A binder for this site on the DUF3224 domain-containing protein from Nitrososphaerota faces a mixed surface: strands and loops that set hydrophobic side chains right beside charged and polar ones. It has to cover the former while compensating the latter for the water they lose. Every structure and verdict here comes from computation, and no affinity has been measured.

The target sequence is MVLGELIEDESGKITGHRILDVEGPKIERSFTMAGEYKGIQATDIGTFWTVMRQGAEAEPIMYADAQGVITAKDGEGMATYTAQGIGRFTSPGKEKVRFHGSVFFRTTLTGGRRLSFLDNMVGVFEYEGDEEGNCSVKVWEWK

The starting minibinder, 71 residues long, is ITAAEIARMTPADRRLETAKATYLKSGLKGMARDVRIKMKRDGATPEDERELASLLQQVEEIKADIAGLRS

Predicted starting complex, target first:
Amino acid sequence: MVLGELIEDESGKITGHRILDVEGPKIERSFTMAGEYKGIQATDIGTFWTVMRQGAEAEPIMYADAQGVITAKDGEGMATYTAQGIGRFTSPGKEKVRFHGSVFFRTTLTGGRRLSFLDNMVGVFEYEGDEEGNCSVKVWEWK
Amino acid sequence: ITAAEIARMTPADRRLETAKATYLKSGLKGMARDVRIKMKRDGATPEDERELASLLQQVEEIKADIAGLRS
Repeated sequence: MVLGELIEDESGKITGHRILDVEGPKIERSFTMAGEYKGIQATDIGTFWTVMRQGAEAEPIMYADAQGVITAKDGEGMATYTAQGIGRFTSPGKEKVRFHGSVFFRTTLTGGRRLSFLDNMVGVFEYEGDEEGNCSVKVWEWK
Repeated sequence: ITAAEIARMTPADRRLETAKATYLKSGLKGMARDVRIKMKRDGATPEDERELASLLQQVEEIKADIAGLRS
């Protein structure tokens, strides 16, 4: 199977931080992003948590688990999603990170509307975050 | 983390502990930024100022840990 078109391109800010466990560490971040979902302007508000783990050859790896709500800015649709990904620092000694993984969308029973094309869609994502809390995500459909 | 603990680590252990410390530092810096945003939005309280100072002190302590792990 090949990847389909780019269906999501958004950017925004990390809006909150909560340390859940210093031993991992396990850190939850909240965010607000905005952008286009197949030409529809929408916001994406959600959370993810991450933990460190050791990968092959002792490579430090971050695992992330996320969820959020997407709302069309015209008020003409809402969707929800869950996602999981793997991340790495992208710069030596810096806090810039990049994650990639999978995302699963649903619409609400009454509220998909213009976003109904997301219902039961499976995507793959790329996430980038920097030291200032700027973040961005792109999603491609996995057909 | 102490100098004695670092001396007993393998290079792989040092890499993992450095990554964990860097990630924890990023979380603490994020929390400090959250406090600063609240202070600008709502006005600073003495509790806010104490929390911010504490977070920044913890960030400095982790920076020292990272430096030790990399030496």

The binder engages through helix 2. Its Y23 lies among target P25, I27, R29, T50, M52, M62 and F89. To one side, binder L16 meets target Q54 and P60; to the other, binder L24, L28 and M31 cover target I19. Mutations always refer to the binder, and each candidate is built on and compared with the baseline, the best design so far.

The first candidate, A12Y with T22H and S26R, ranks about level with the start. The tyrosine settles against target Q54 and A58, and the histidine adds target K94. The arginine reaches target D130 and E131 but sits near the like charge of target R29, and binder K29 loses its salt bridge to target E95. Gains and losses may cancel, and the baseline stays.

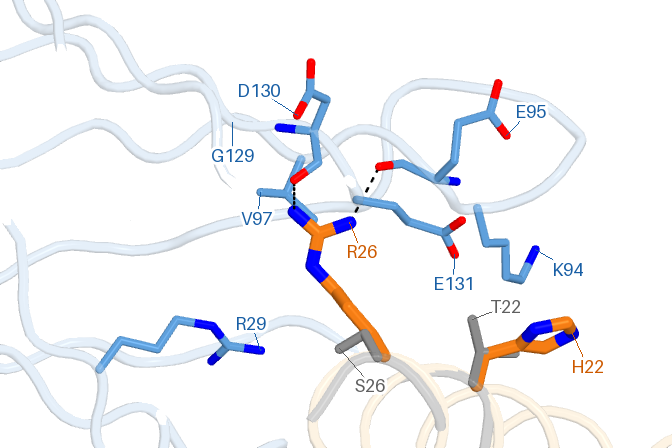
S26R and T22H near target R29, K94, E95 and D130, with old side chains gray, new ones orange and target residues blue. These views use one predicted model apiece and draw its polar contacts as dashes; the description keeps to bonds found in a majority of the models.

T22Y, M31L and D34H together are computed to be unfavorable. Position 22 trades target F89 for K94, while the leucine keeps methionine's partners. The histidine still hydrogen-bonds to target H17, but its backbone partner shifts from H17 to G16. Binder K29 also switches from target E95 to E131, so no single cause stands out.

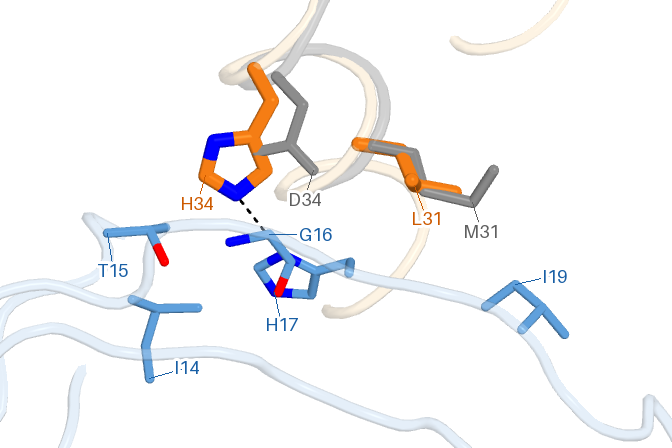
D34H and M31L beside target T15, G16, H17 and I19.

With Y23E and K29R, predicted affinity is far higher, and this becomes the baseline. The glutamate gives up tyrosine's contacts with target M52, M62 and F89, keeps the hydrogen bond to target T50, and forms a salt bridge with target R29. The new binder arginine retains target E95 and adds a salt bridge to E132 and a hydrogen bond to the E131 backbone. Better charge pairing is the likely reason, though this candidate cannot divide the credit.

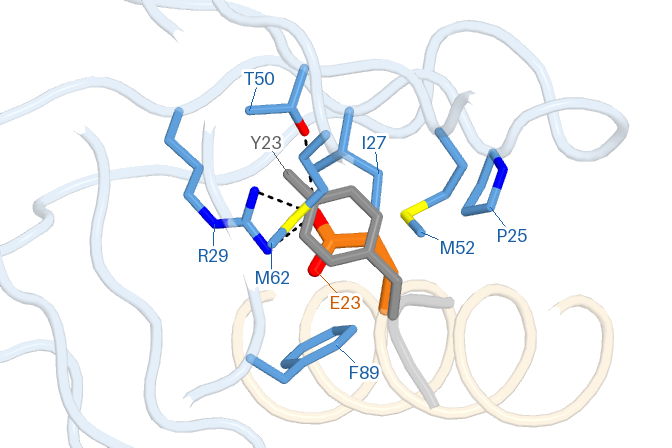
Y23E among target P25, I27, R29, T50 and F89.

R8G, L16F and E17K are predicted to be helpful, and all are carried forward. Where leucine touched only target Q54, phenylalanine spreads across R53, Q54 and P60, as suits a broad, flat ring. Binder K20 also gains a hydrogen bond to the backbone of target E23. Positions 8 and 17 make no lasting contact, but an indirect contribution remains possible.

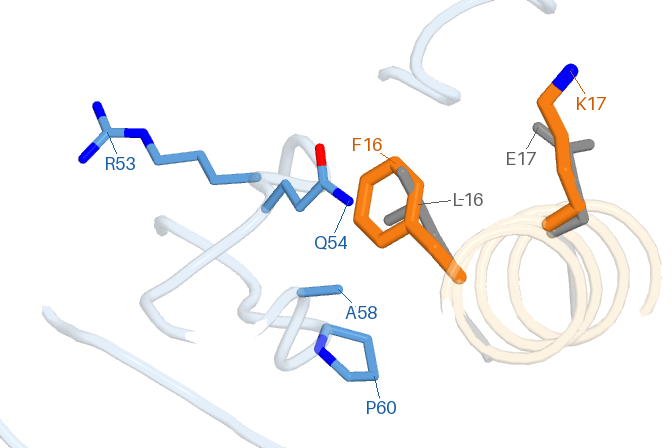
L16F and E17K with target R53, Q54, A58 and P60.

Combining F16L with E23N gives a candidate that ranks worse. Leucine loses target R53. Asparagine still hydrogen-bonds to target R29 but, being neutral, cannot form the salt bridge, and the bond to target T50 goes too. Its new contacts with target M52 and F89 apparently do not compensate.

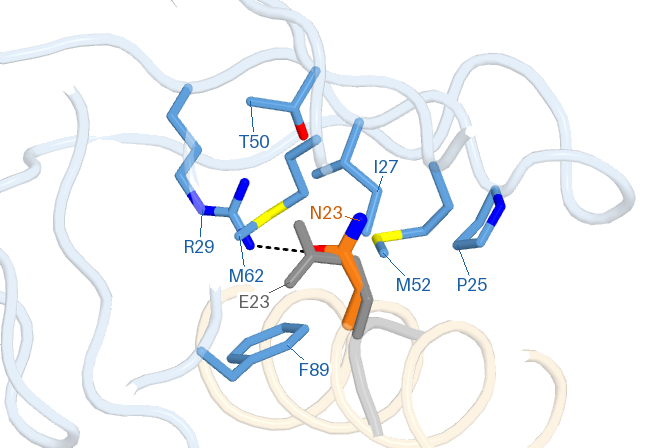
E23N with target P25, R29, T50, M52 and F89.

D13E, A21L and G68A are predicted to be harmless but bring no gain, so the baseline is unchanged. None of these positions, in helices 2 and 3, consistently touches the target before or after mutation.

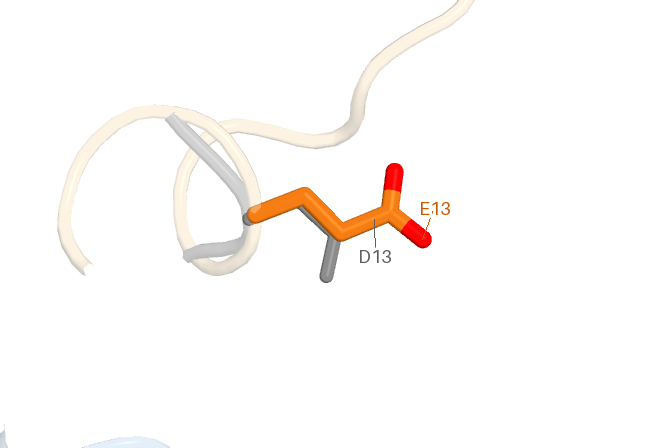
D13E, with no target residue near enough to draw.

The L28R and R29E candidate is expected to be a far weaker binder, and it cannot be placed reliably on the target. In the baseline, binder L28 covers target I19 and binder R29 pairs with target E95 and E132. Presumably a charge suits the hydrophobic spot poorly, and glutamate repels the acidic loops.

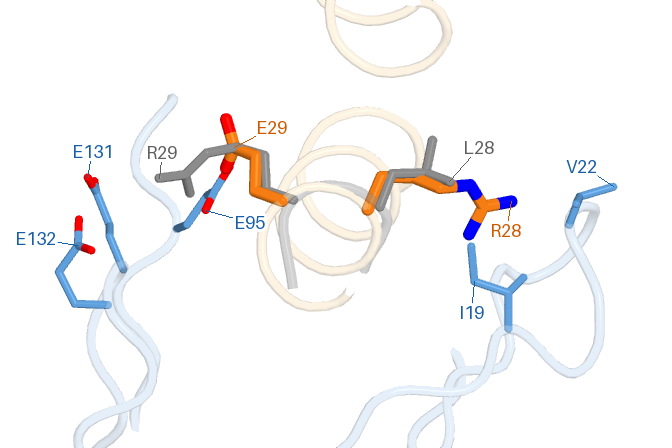
L28R and R29E laid onto the baseline pose, near target I19, E95 and E132.

F16L, E23N and R29K together rank far worse. Contact with target R53 is lost, and the asparagine bonds to neither target R29 nor T50. The lysine holds target E95 but misses E132. Since F16L and E23N alone cost less, the comparison suggests that arginine's longer reach and broad charged group matter at binder position 29.

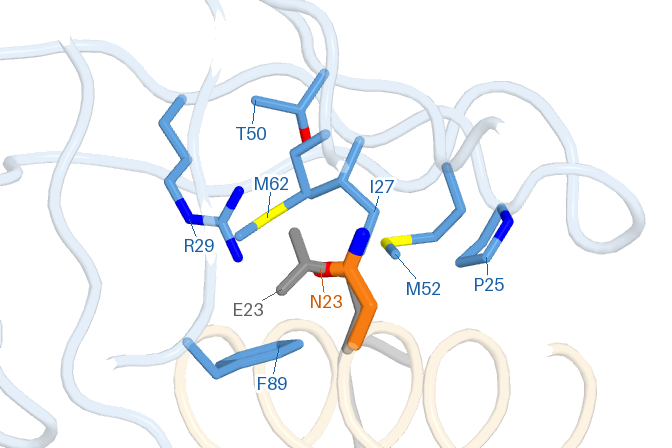
E23N amid target P25, I27, R29, M52 and F89.

For A19M with K20H, predicted affinity is lower. Methionine adds target M52 to alanine's contacts with P60 and F89. Histidine hydrogen-bonds to the backbone of target V22 and E23 but loses lysine's packing against target G24 and M52. Lysine's flexible stem may fit better, or methionine may be too bulky.

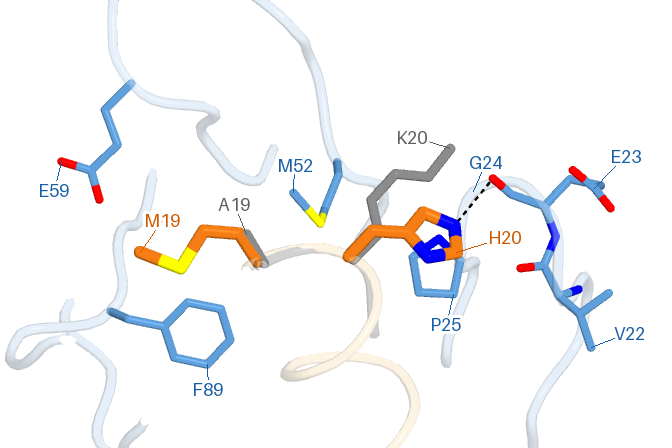
K20H and A19M near target V22, E23, P25, M52 and F89.

K20H, R29S and G30I are computed to be strongly unfavorable, with no trustworthy binding geometry. Serine cannot replace arginine's salt bridges. Binder G30 approaches target H17 closely enough for a backbone hydrogen bond, so a branched side chain there may crowd the interface.

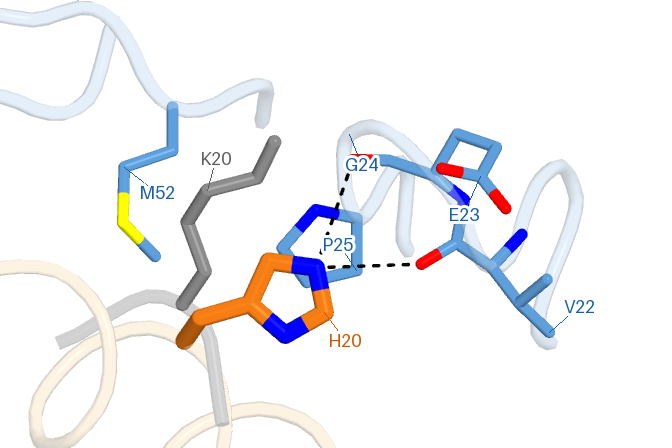
K20H beside target V22, E23, G24, P25 and M52.

Pairing K20G with G30N ranks far worse and leaves the binder's placement uncertain. Glycine removes the side chain that lay along target G24, P25 and M52, and may loosen the helix. Asparagine adds bulk near target H17. Either could be responsible.

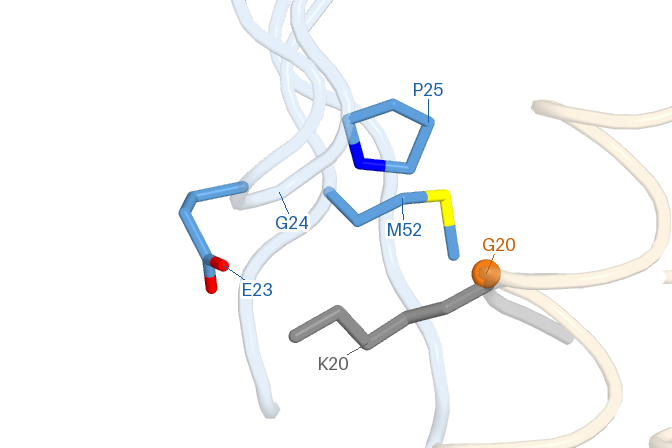
K20G with target E23, G24, P25 and M52.

E23Q, S26I and D34Q are predicted to be very harmful. Glutamine at 23 reduces the salt bridge with target R29 to a hydrogen bond, and isoleucine lacks the hydroxyl that bonded to that same arginine. Glutamine at 34 leaves target H17 for the T15 backbone, while binder R29 loses target E132. The polar network seems to fray throughout.

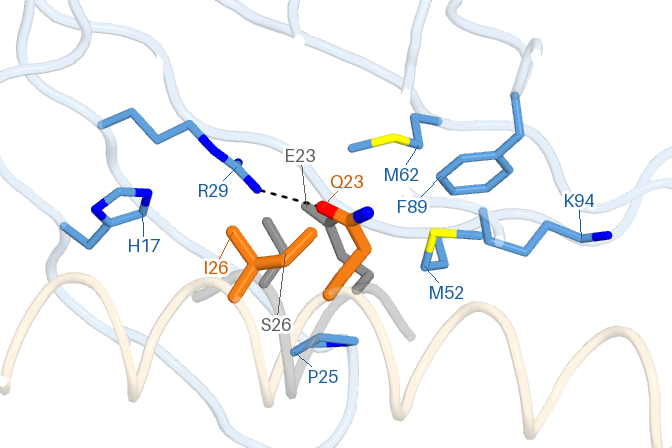
E23Q and S26I near target H17, R29, M62 and F89.

With F16I, S26Y and D34N, predicted affinity is much lower. Isoleucine misses target R53, and tyrosine abandons target R29 for K94, E95 and E131. Asparagine keeps the bond to the backbone of target H17 but loses the one to its side chain, hinting that aspartate offers more than a suitable size.

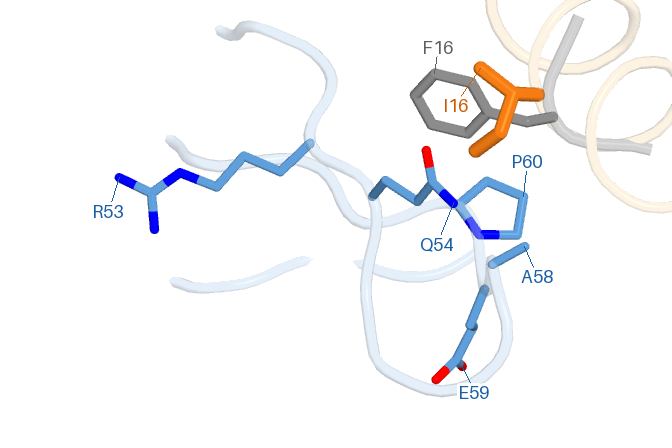
F16I against target R53, Q54, A58 and P60.

The candidate carrying F16L, S26I and R29K is expected to be a weaker binder. These mutations respectively give up packing with target R53, the hydrogen bond to target R29 and the salt bridge to target E132. Here the isoleucine rests against target F89 and E95, which may soften the loss.

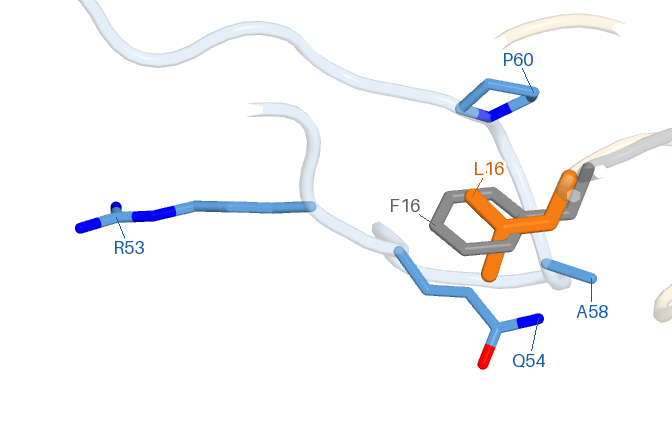
F16L against target R53, Q54, A58 and P60.

L24D with K25Y is computed to be highly unfavorable, and no dependable pose emerges. Aspartate would put a charge where leucine covered target I19 and P25, probably at a steep desolvation cost. Tyrosine cannot maintain lysine's salt bridge to target E95.

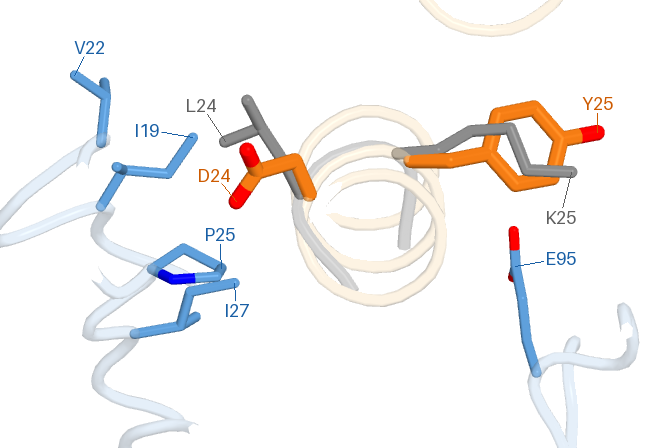
L24D and K25Y laid onto the baseline pose, near target I19, P25 and E95.

F16L, K20E and L28V rank worse. Leucine again misses target R53, and the shorter valine only grazes target I19. Glutamate preserves lysine's packing but cannot donate its hydrogen bond to the backbone of target E23. Binder R29 also loses target E132, so several small losses may add up.

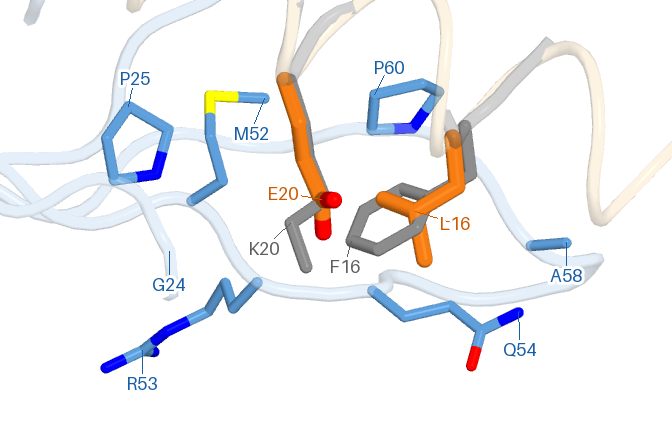
K20E and F16L with target G24, P25, M52, R53 and P60.

F16D, L24I and G30Y are predicted to be harmful. The binder adopts a different pose, with positions 16 and 24 off the target. The tyrosine lies against target R29, T50, M52, M62 and F89, the patch that binder Y23 occupied at the start. That patch seems to accept a ring, though this arrangement does not match the baseline.

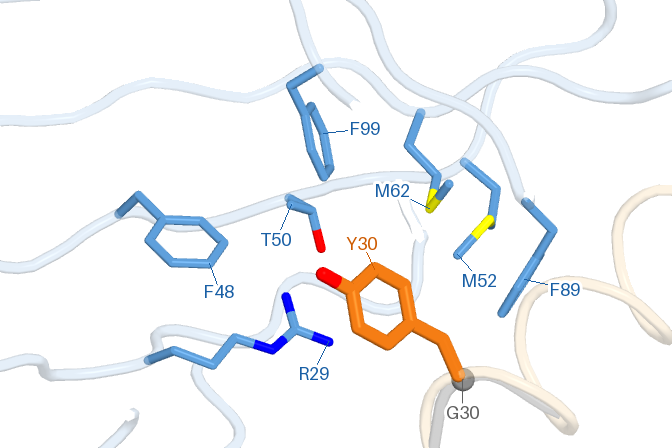
G30Y with the old binder laid onto the new pose, among target R29, T50, M52, M62 and F89.

A12W, A19M and R29L give a much lower predicted affinity. Tryptophan gains target Q54, but methionine loses target F89, and leucine makes no stable contact where arginine bridged to target E95 and E132. Binder E23 loses target T50, and binder K25 its salt bridge to target E95. Added hydrophobic bulk appears a poor substitute for these polar links.

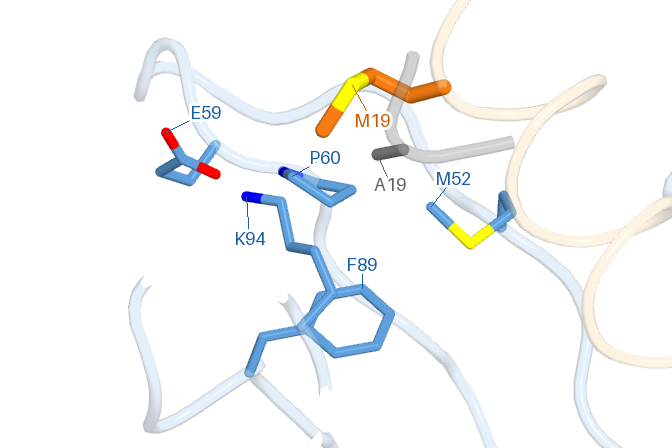
A19M near target M52, P60 and F89.

The best design overall is therefore the fourth candidate, carrying R8G, L16F, E17K, Y23E and K29R. It ranks far better than the start, and its interface is modelled with confidence.

Its sequence is ITAAEIAGMTPADRRFKTAKATELKSGLRGMARDVRIKMKRDGATPEDERELASLLQQVEEIKADIAGLRS

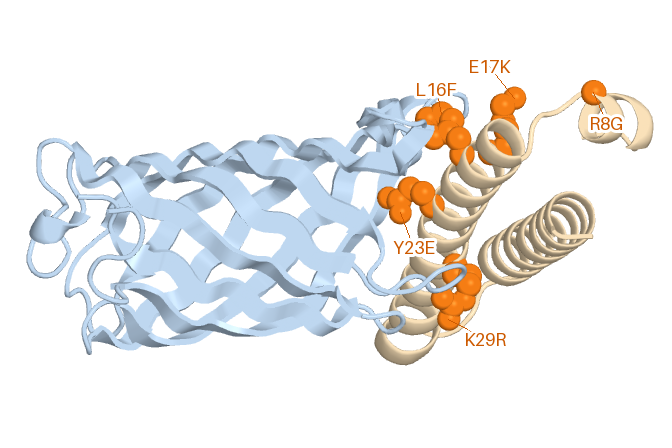
The final complex, with the target pale blue, the binder pale orange and side chains that differ from the start as orange spheres.

The predictions favor a helix that answers the target's charges, although mutations came in groups and individual roles are mostly inferred. They favor glutamate at binder position 23, facing target R29 and T50, and arginine at binder position 29, spanning target E95 and E132. In support, binder S26 hydrogen-bonds to target R29, binder K25 pairs with target E95, binder D34 holds target H17, and binder K20 reaches the backbone of target E23. For packing, they favor phenylalanine at 16 against target R53, Q54 and P60, leucines at 24 and 28 over target I19, and small residues at 19 and 30. They argue against neutralizing or reversing the paired charges, putting charge on the hydrophobic patch, and adding bulk at the expense of existing hydrogen bonds and salt bridges.